Q: The target is a hydrogenase maturation protease from a Deltaproteobacteria bacterium.

Target sequence: MTRPEPARIVCIGNRFVEADALGPRVFDRLSAQALPRGVAVIDGGTRGPDLLSECDGARRIVFVDALRGFGPPGEVVRLSEVDADLGPTDHGAGLPWLLRALPLAFDPAPDACVVGADGAPDDALCARVAAAALAAIRASGGAP

Starting minibinder: SEAEVRRAFLRAVQELIRLFDPNRDPDGDGESRERLERMYDFASRRLEGALQGLPAEEREKYLEAFEELRAFFR

The two are predicted to dock like this:
């Protein structure tokens, strides 16, 4: 009863592929700092549908991934729904599938969104994406 | 009950995922692909049974999500 609402920041991507390393680099940044109570950051890698188990028990989920075609390079975007046309990585249907699977697998379904950007995942971009992911967690799960 | 349906869906998904082996080449081993198809058929029939009693629209959502998972492993 006194526990904060569980939240997850799930970072997705392949750290060895520059165009797909945003998630992994944001994971490194977030795991090196103190996080709000109840928030965990997860290195999702390229696990795809296997990440569904990491969502169990969460009230709020932010997926962090490289996103192409949703804004100018370097601009951080937040999406509450994603269709099959994701950026350069073919996590395949992984992330859209995860978003559709959450309400089928869990009750209550976690409130989920995607935060990401296109462009080189340099330190400045990773810092902005990390901040946006934390803001998305706090705006959704923390306030009365 | 809806809780039973959700547990059956999650079980079916987890069973299929456990067969995924990143060290295998599903396209290069006909036996592994054939086993995946048999496991998919078994899990699909079990899921269909658990979905009895849901409206057709709801059953279709679960079955479509499960079928899409199979395509992901191709």
């Amino acid at each position: 009863m006194t526990r904060p609402e569980p939240a997850r920041i799930v970072c997705i991507g392949n750290r060895f592929v520059e165009a797909d390393a945003l998630g992994p680099r944001v994971f490194d940044r977030l795991s090196a700092q103190a996080l709000p109570r109840g928030v965990a950051v997860i290195d999702g890698g390229t696990r795809g549908p296997d990440l569904l188990s990491e969502c169990d028990g969460a009230r709020r989920i932010v997926f962090v991934d490289a996103l192409r075609g949703f804004g100018p390079p370097g601009e951080v975007v937040r999406l509450s729904e994603v269709d099959a046309d994701l950026g350069p990585t073919d996590h395949g249907a992984g992330l859209p599938w995860l978003l559709r699977a959450l309400p089928l697998a869990f009750d209550p379904a976690p409130d989920a969104c995607v935060v990401g950007a296109d462009g080189a995942p340099d330190d400045a971009l990773c810092a902005r994406v990390a901040a946006a992911a934390l803001a998305a967690i706090r705006a959704s799960g923390g306030a009365p | 009950s809806e809780a039973e349906v959700r547990r059956a869906f999650l079980r079916a998904v987890q069973e299929l995922i456990r067969l995924f082996d990143p060290n295998r080449d599903p396209d290069g081993d006909g036996e592994s692909r054939e086993r995946l198809e048999r496991m998919y058929d078994f899990a699909s029939r079990r899921l269909e049974g658990a979905l009895q009693g849901l409206p057709a629209e709801e059953r279709e959502k679960y079955l479509e999500a499960f079928e899409e998972l199979r395509a992901f492993f191709r």

A: All structures and outcomes here are computed predictions, with no measurements to confirm them.

Q: The first round is Q14→N, in the binder's helix 1. What happens?

A: Q14 only grazes the target's S53. The variant scores level with the start, which remains the working design. The shorter asparagine makes no lasting contact, suggesting that this touch matters little.

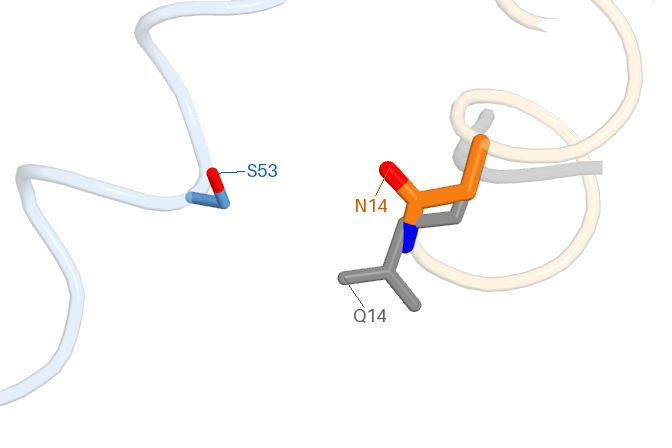
Q14→N beside target S53, with the old side chain gray, the new one orange and target residues blue. In every panel, a dashed line is a polar contact in that particular model; the discussion ignores those that don't recur across predictions.

Q: What about Y62→I, in helix 3?

A: Y62 rests against target L104 and hydrogen-bonds to its backbone. The variant is predicted to bind worse and is dropped. It has no reliable placement on the target; perhaps compact, branched isoleucine cannot reach as the ring does.

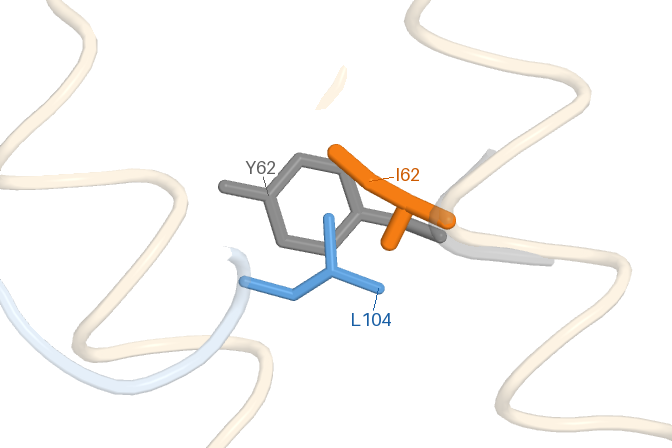
Y62→I beside target L104.

Q: And I17→V, back in helix 1?

A: I17 lies against the target's P49 and D50. Valine is predicted to be advantageous and enters the working design. It keeps both contacts, while the binder's V13 gains one with target L52. The smaller side chain may let the helix settle closer.

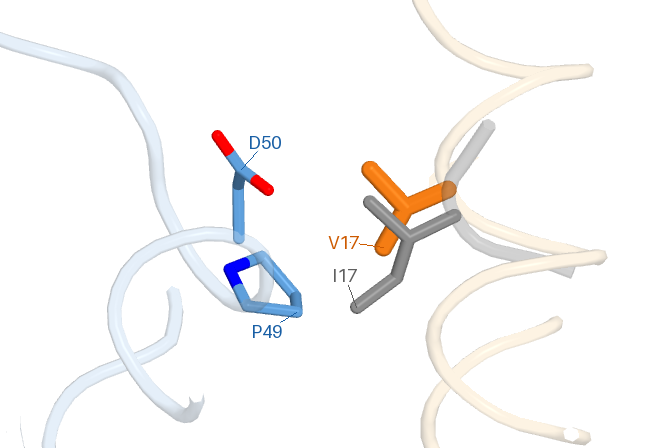
I17→V with target P49 and D50.

Q: How do Y62→E and L69→F fare together?

A: Y62 holds target L104, and L69, also in helix 3, nestles against target P49 and W97. The pair scores far below the working design and is discarded. No dependable bound structure emerges. Charge beside a leucine or crowding at position 69 could be responsible.

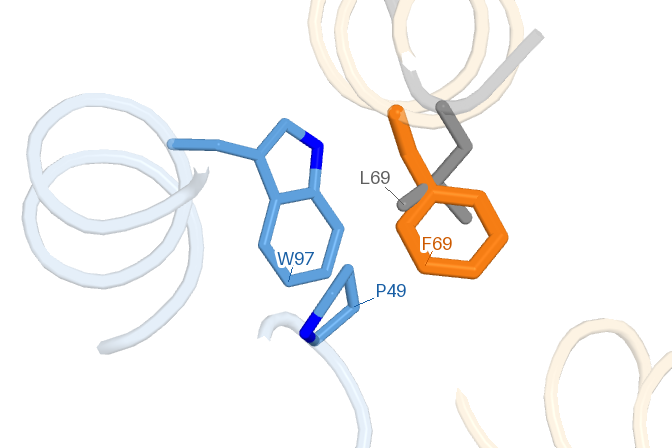
L69→F near target P49 and W97, with the variant laid onto the earlier design's pose.

Q: What comes of R6→H with Y62→R?

A: In helix 1, R6 runs along the target's A105, F106 and D107, where a helix gives way to a loop; Y62 meets target L104 next door. By the model, this variant is much less likely to bind, so neither mutation stays. Its placement is uncertain, and the two effects cannot be separated.

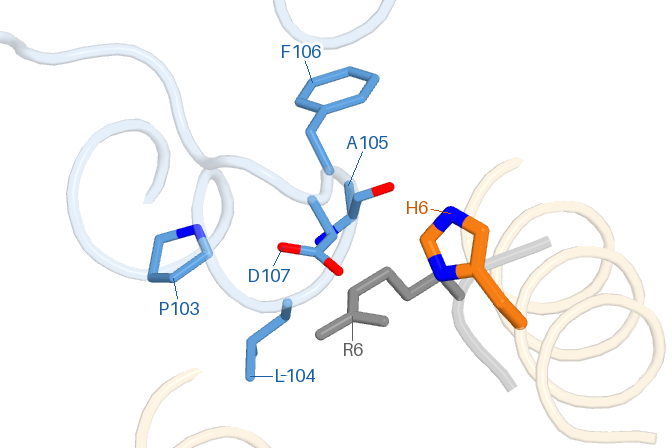
R6→H overlaid on the earlier design's pose, beside target residues P103 to D107.

Q: And R6→D with L69→H?

A: R6 contacts target A105 through D107, and L69 contacts target P49 and W97. The combination is predicted to be severely damaging and is set aside. With no trustworthy structure, the reasons are guesses: aspartate may repel target D107, and polar histidine may suit a hydrophobic patch poorly.

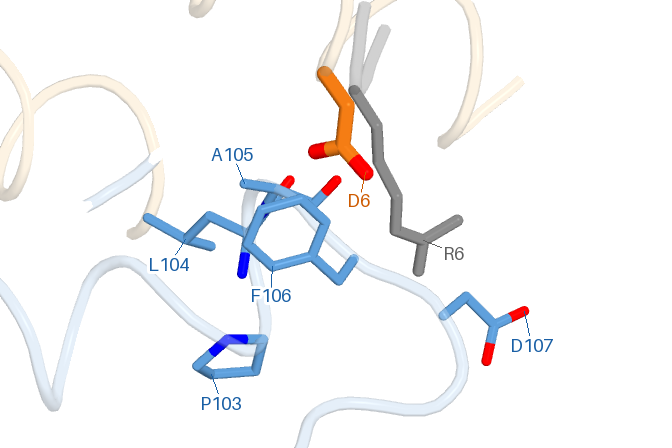
R6→D superimposed on the earlier design's pose, with target residues P103 to D107.

Q: What does L10→R do in helix 1?

A: L10 leans on target L52. With arginine, the design is predicted to bind better, and the mutation is kept. R10 lies against target A105 and F106 instead, hydrogen-bonding to the backbone of A105. Carbonyls at a helix end often lack partners, which probably suits a long hydrogen-bond donor.

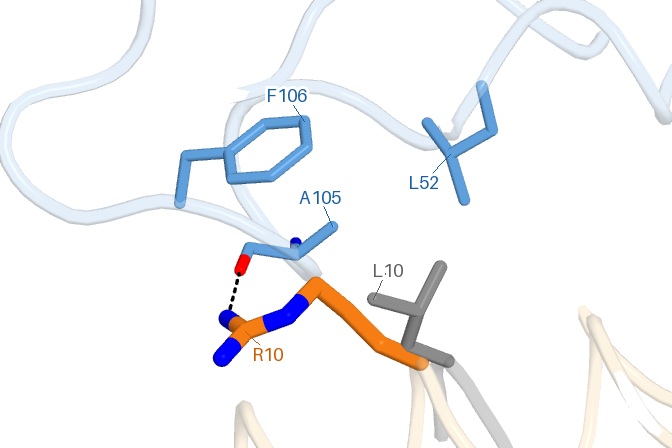
L10→R with target L52, A105 and F106.

Q: Next come D21→R and F72→I. What changes?

A: D21, in helix 1, has no consistent target partner; F72, in helix 3, covers target P49, A93, G94 and W97. Together the mutations are predicted to stabilize the complex, and both carry forward. R21 forms a salt bridge with target D50, while I72 retains the ring's partners except G94. Elsewhere, binder R6 gains a hydrogen bond to target L104's backbone, and binder F73 meets target P49. The charge pairing plausibly helps, but neither mutation can be credited alone.

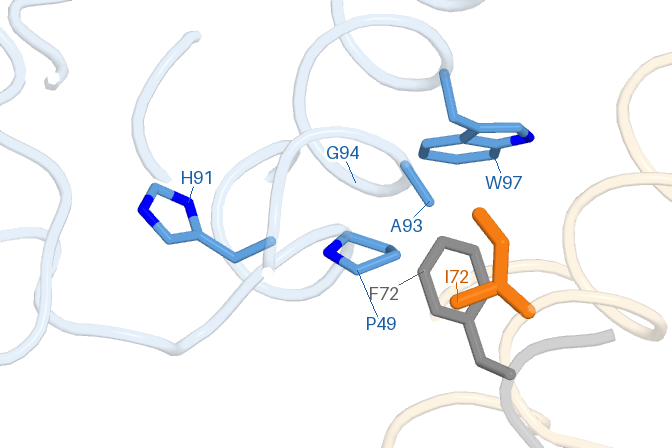
F72→I among target P49, H91, A93, G94 and W97.

Q: How about R6→F?

A: R6 now hydrogen-bonds to the backbone of target P103, L104 and F106, besides lying along A105 through D107. The variant is predicted to bind far worse, so arginine stays. Phenylalanine still touches target F106 and D107, but its ring cannot supply those bonds, the likely cause. Binder F9 also loses target A101, and binder I72 loses target A93.

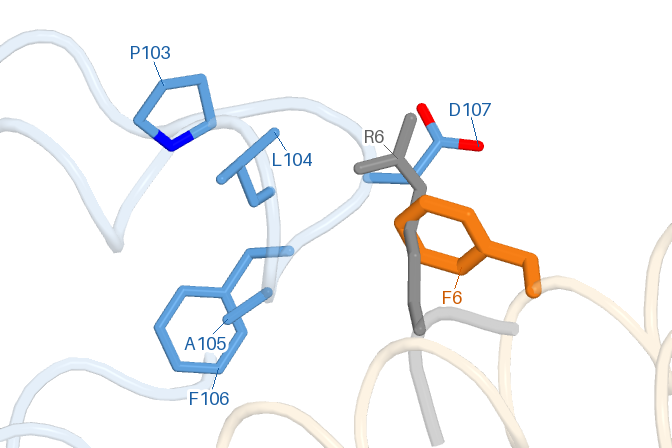
R6→F beside target residues P103 to D107.

Q: What follows from A65→P with E68→A, in helix 3?

A: The backbone of A65 hydrogen-bonds to target W97, and E68 forms a salt bridge with target R100. The pair is predicted to destabilize the complex greatly and is rejected. P65 keeps the backbone bond and touches target L104, but A68 merely brushes target W97 and R100, and binder Y62 loses its hydrogen bond. The missing salt bridge, proline's strain on the helix, or both may explain it.

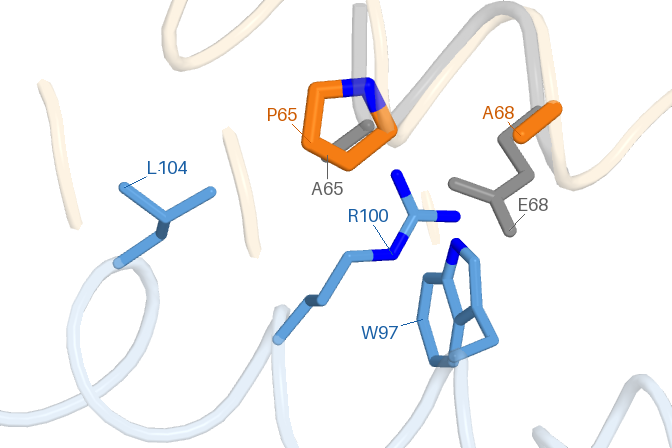
A65→P and E68→A with target W97, R100 and L104.

Q: And E64→D, in the same helix?

A: E64 makes no sustained contact with the target. The mutation is predicted to be tolerated, without gain, and is not adopted. Aspartate keeps the charge and likewise finds no partner, so the interface probably feels little difference.

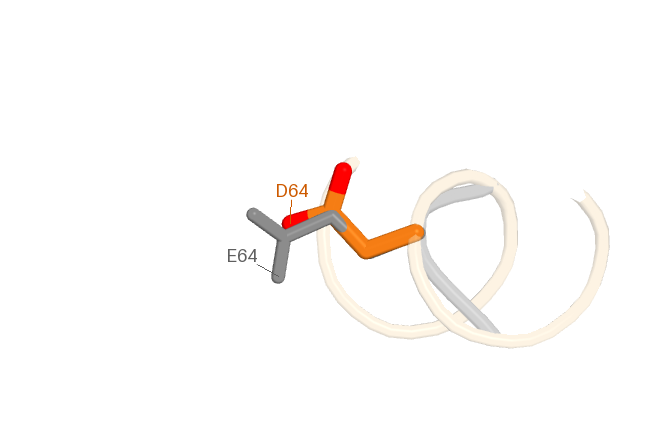
E64→D, with no target residue near enough to draw.

Q: What happens with Y62→F?

A: Tyrosine both presses on target L104 and bonds to its backbone. Phenylalanine scores about the same, and the working design keeps Y62. The ring contact survives without the hydrogen bond. Given the earlier loss with isoleucine, the ring appears to matter more than the hydroxyl.

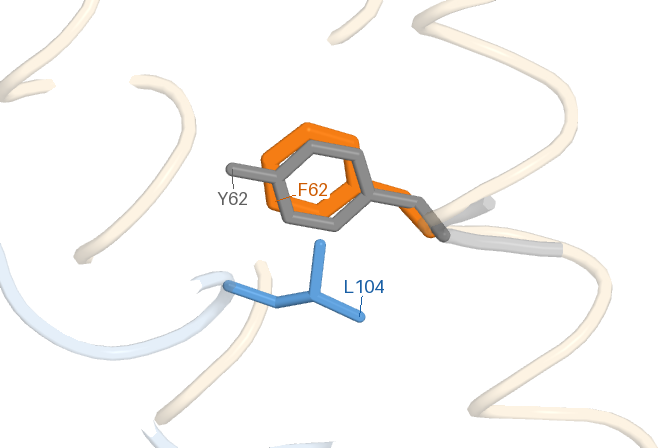
Y62→F next to target L104.

Q: How does F9→E with E68→V turn out?

A: F9, in helix 1, sits among the target's A101, L104 and A105, while E68 pairs with target R100. Binding becomes far less likely, by the model, and both mutations are dropped. No credible arrangement emerges. Putting charge on a hydrophobic surface and removing a salt bridge could each be costly.

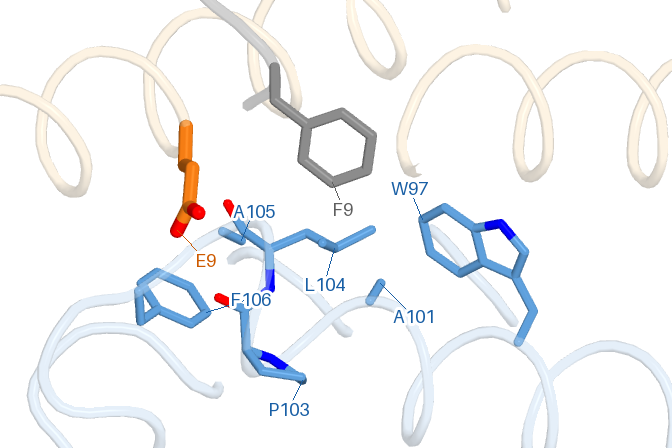
F9→E laid onto the earlier design's pose, near target residues including A101, L104 and A105.

Q: What about F73→Y, near the end of helix 3?

A: F73 rests on target P49. Predicted binding is essentially unchanged, so phenylalanine remains. Tyrosine makes the same contact, and its hydroxyl seems to add nothing.

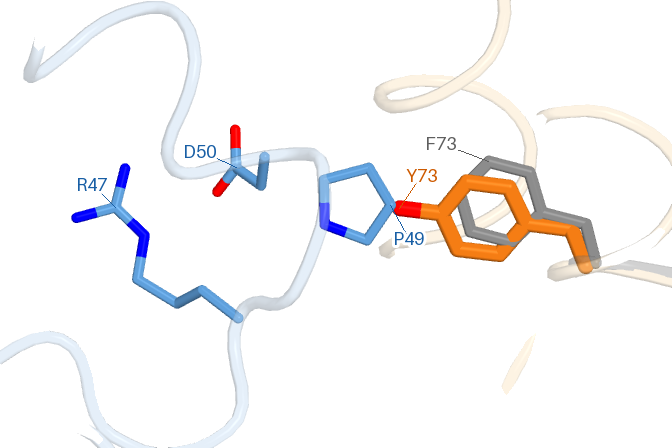
F73→Y with target R47, P49 and D50.

Q: And I72→V?

A: I72 fits against target P49, A93 and W97. Valine scores below the working design and is not kept. It reaches the first two but loses W97, suggesting that isoleucine's extra carbon is needed to span the gap.

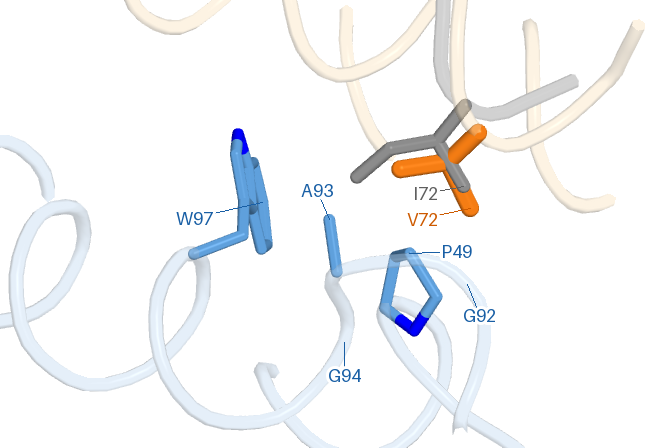
I72→V among target P49, G92, A93, G94 and W97.

Q: What does L69→Y do?

A: L69 is tucked against target P49 and W97. Tyrosine is predicted to be highly damaging, and leucine stays. Both partners remain, so the contacts alone do not explain the loss. A bulky, rigid ring may fit poorly, which would agree with the paired mutations involving phenylalanine and histidine here.

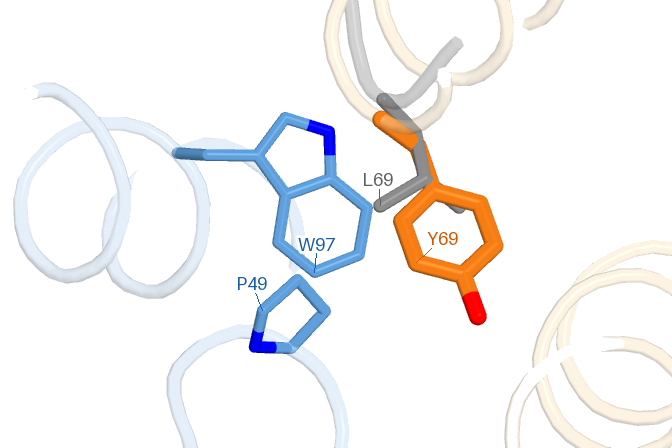
L69→Y beside target P49 and W97.

Q: Which design comes out best overall?

A: The one carrying L10→R, I17→V, D21→R and F72→I. It is predicted to bind far better than the start, with a confidently modelled interface.

Its sequence: SEAEVRRAFRRAVQELVRLFRPNRDPDGDGESRERLERMYDFASRRLEGALQGLPAEEREKYLEAFEELRAIFR

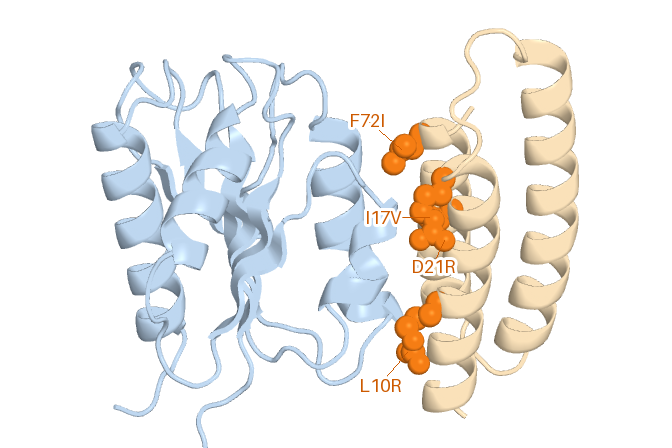
The whole final complex, with the target pale blue, the binder pale orange and side chains that differ from the start as orange spheres.

Q: So what does this target want from a binder?

A: In helix 1, the predictions favor arginines at binder positions 6 and 10, donating hydrogen bonds to the target backbone from P103 to F106. They also favor closely sized aliphatic side chains around target P49 and W97: valine at binder position 17, leucine at 69 and isoleucine at 72. Position 62 appears to need an aromatic ring against target L104, with or without a hydroxyl.

The best design also places binder F9 on the hydrophobic patch around target A101, and pairs binder R21 and E68 with target D50 and R100, respectively, though the evidence for these comes only from paired mutations. Binder positions 14, 64 and 73 tolerate the conservative swaps tried.

The predictions argue against replacing the binder's R6, putting a ring at 69 or shrinking 72 to valine. Less directly, they discourage charge at 9 or 62, and proline at 65.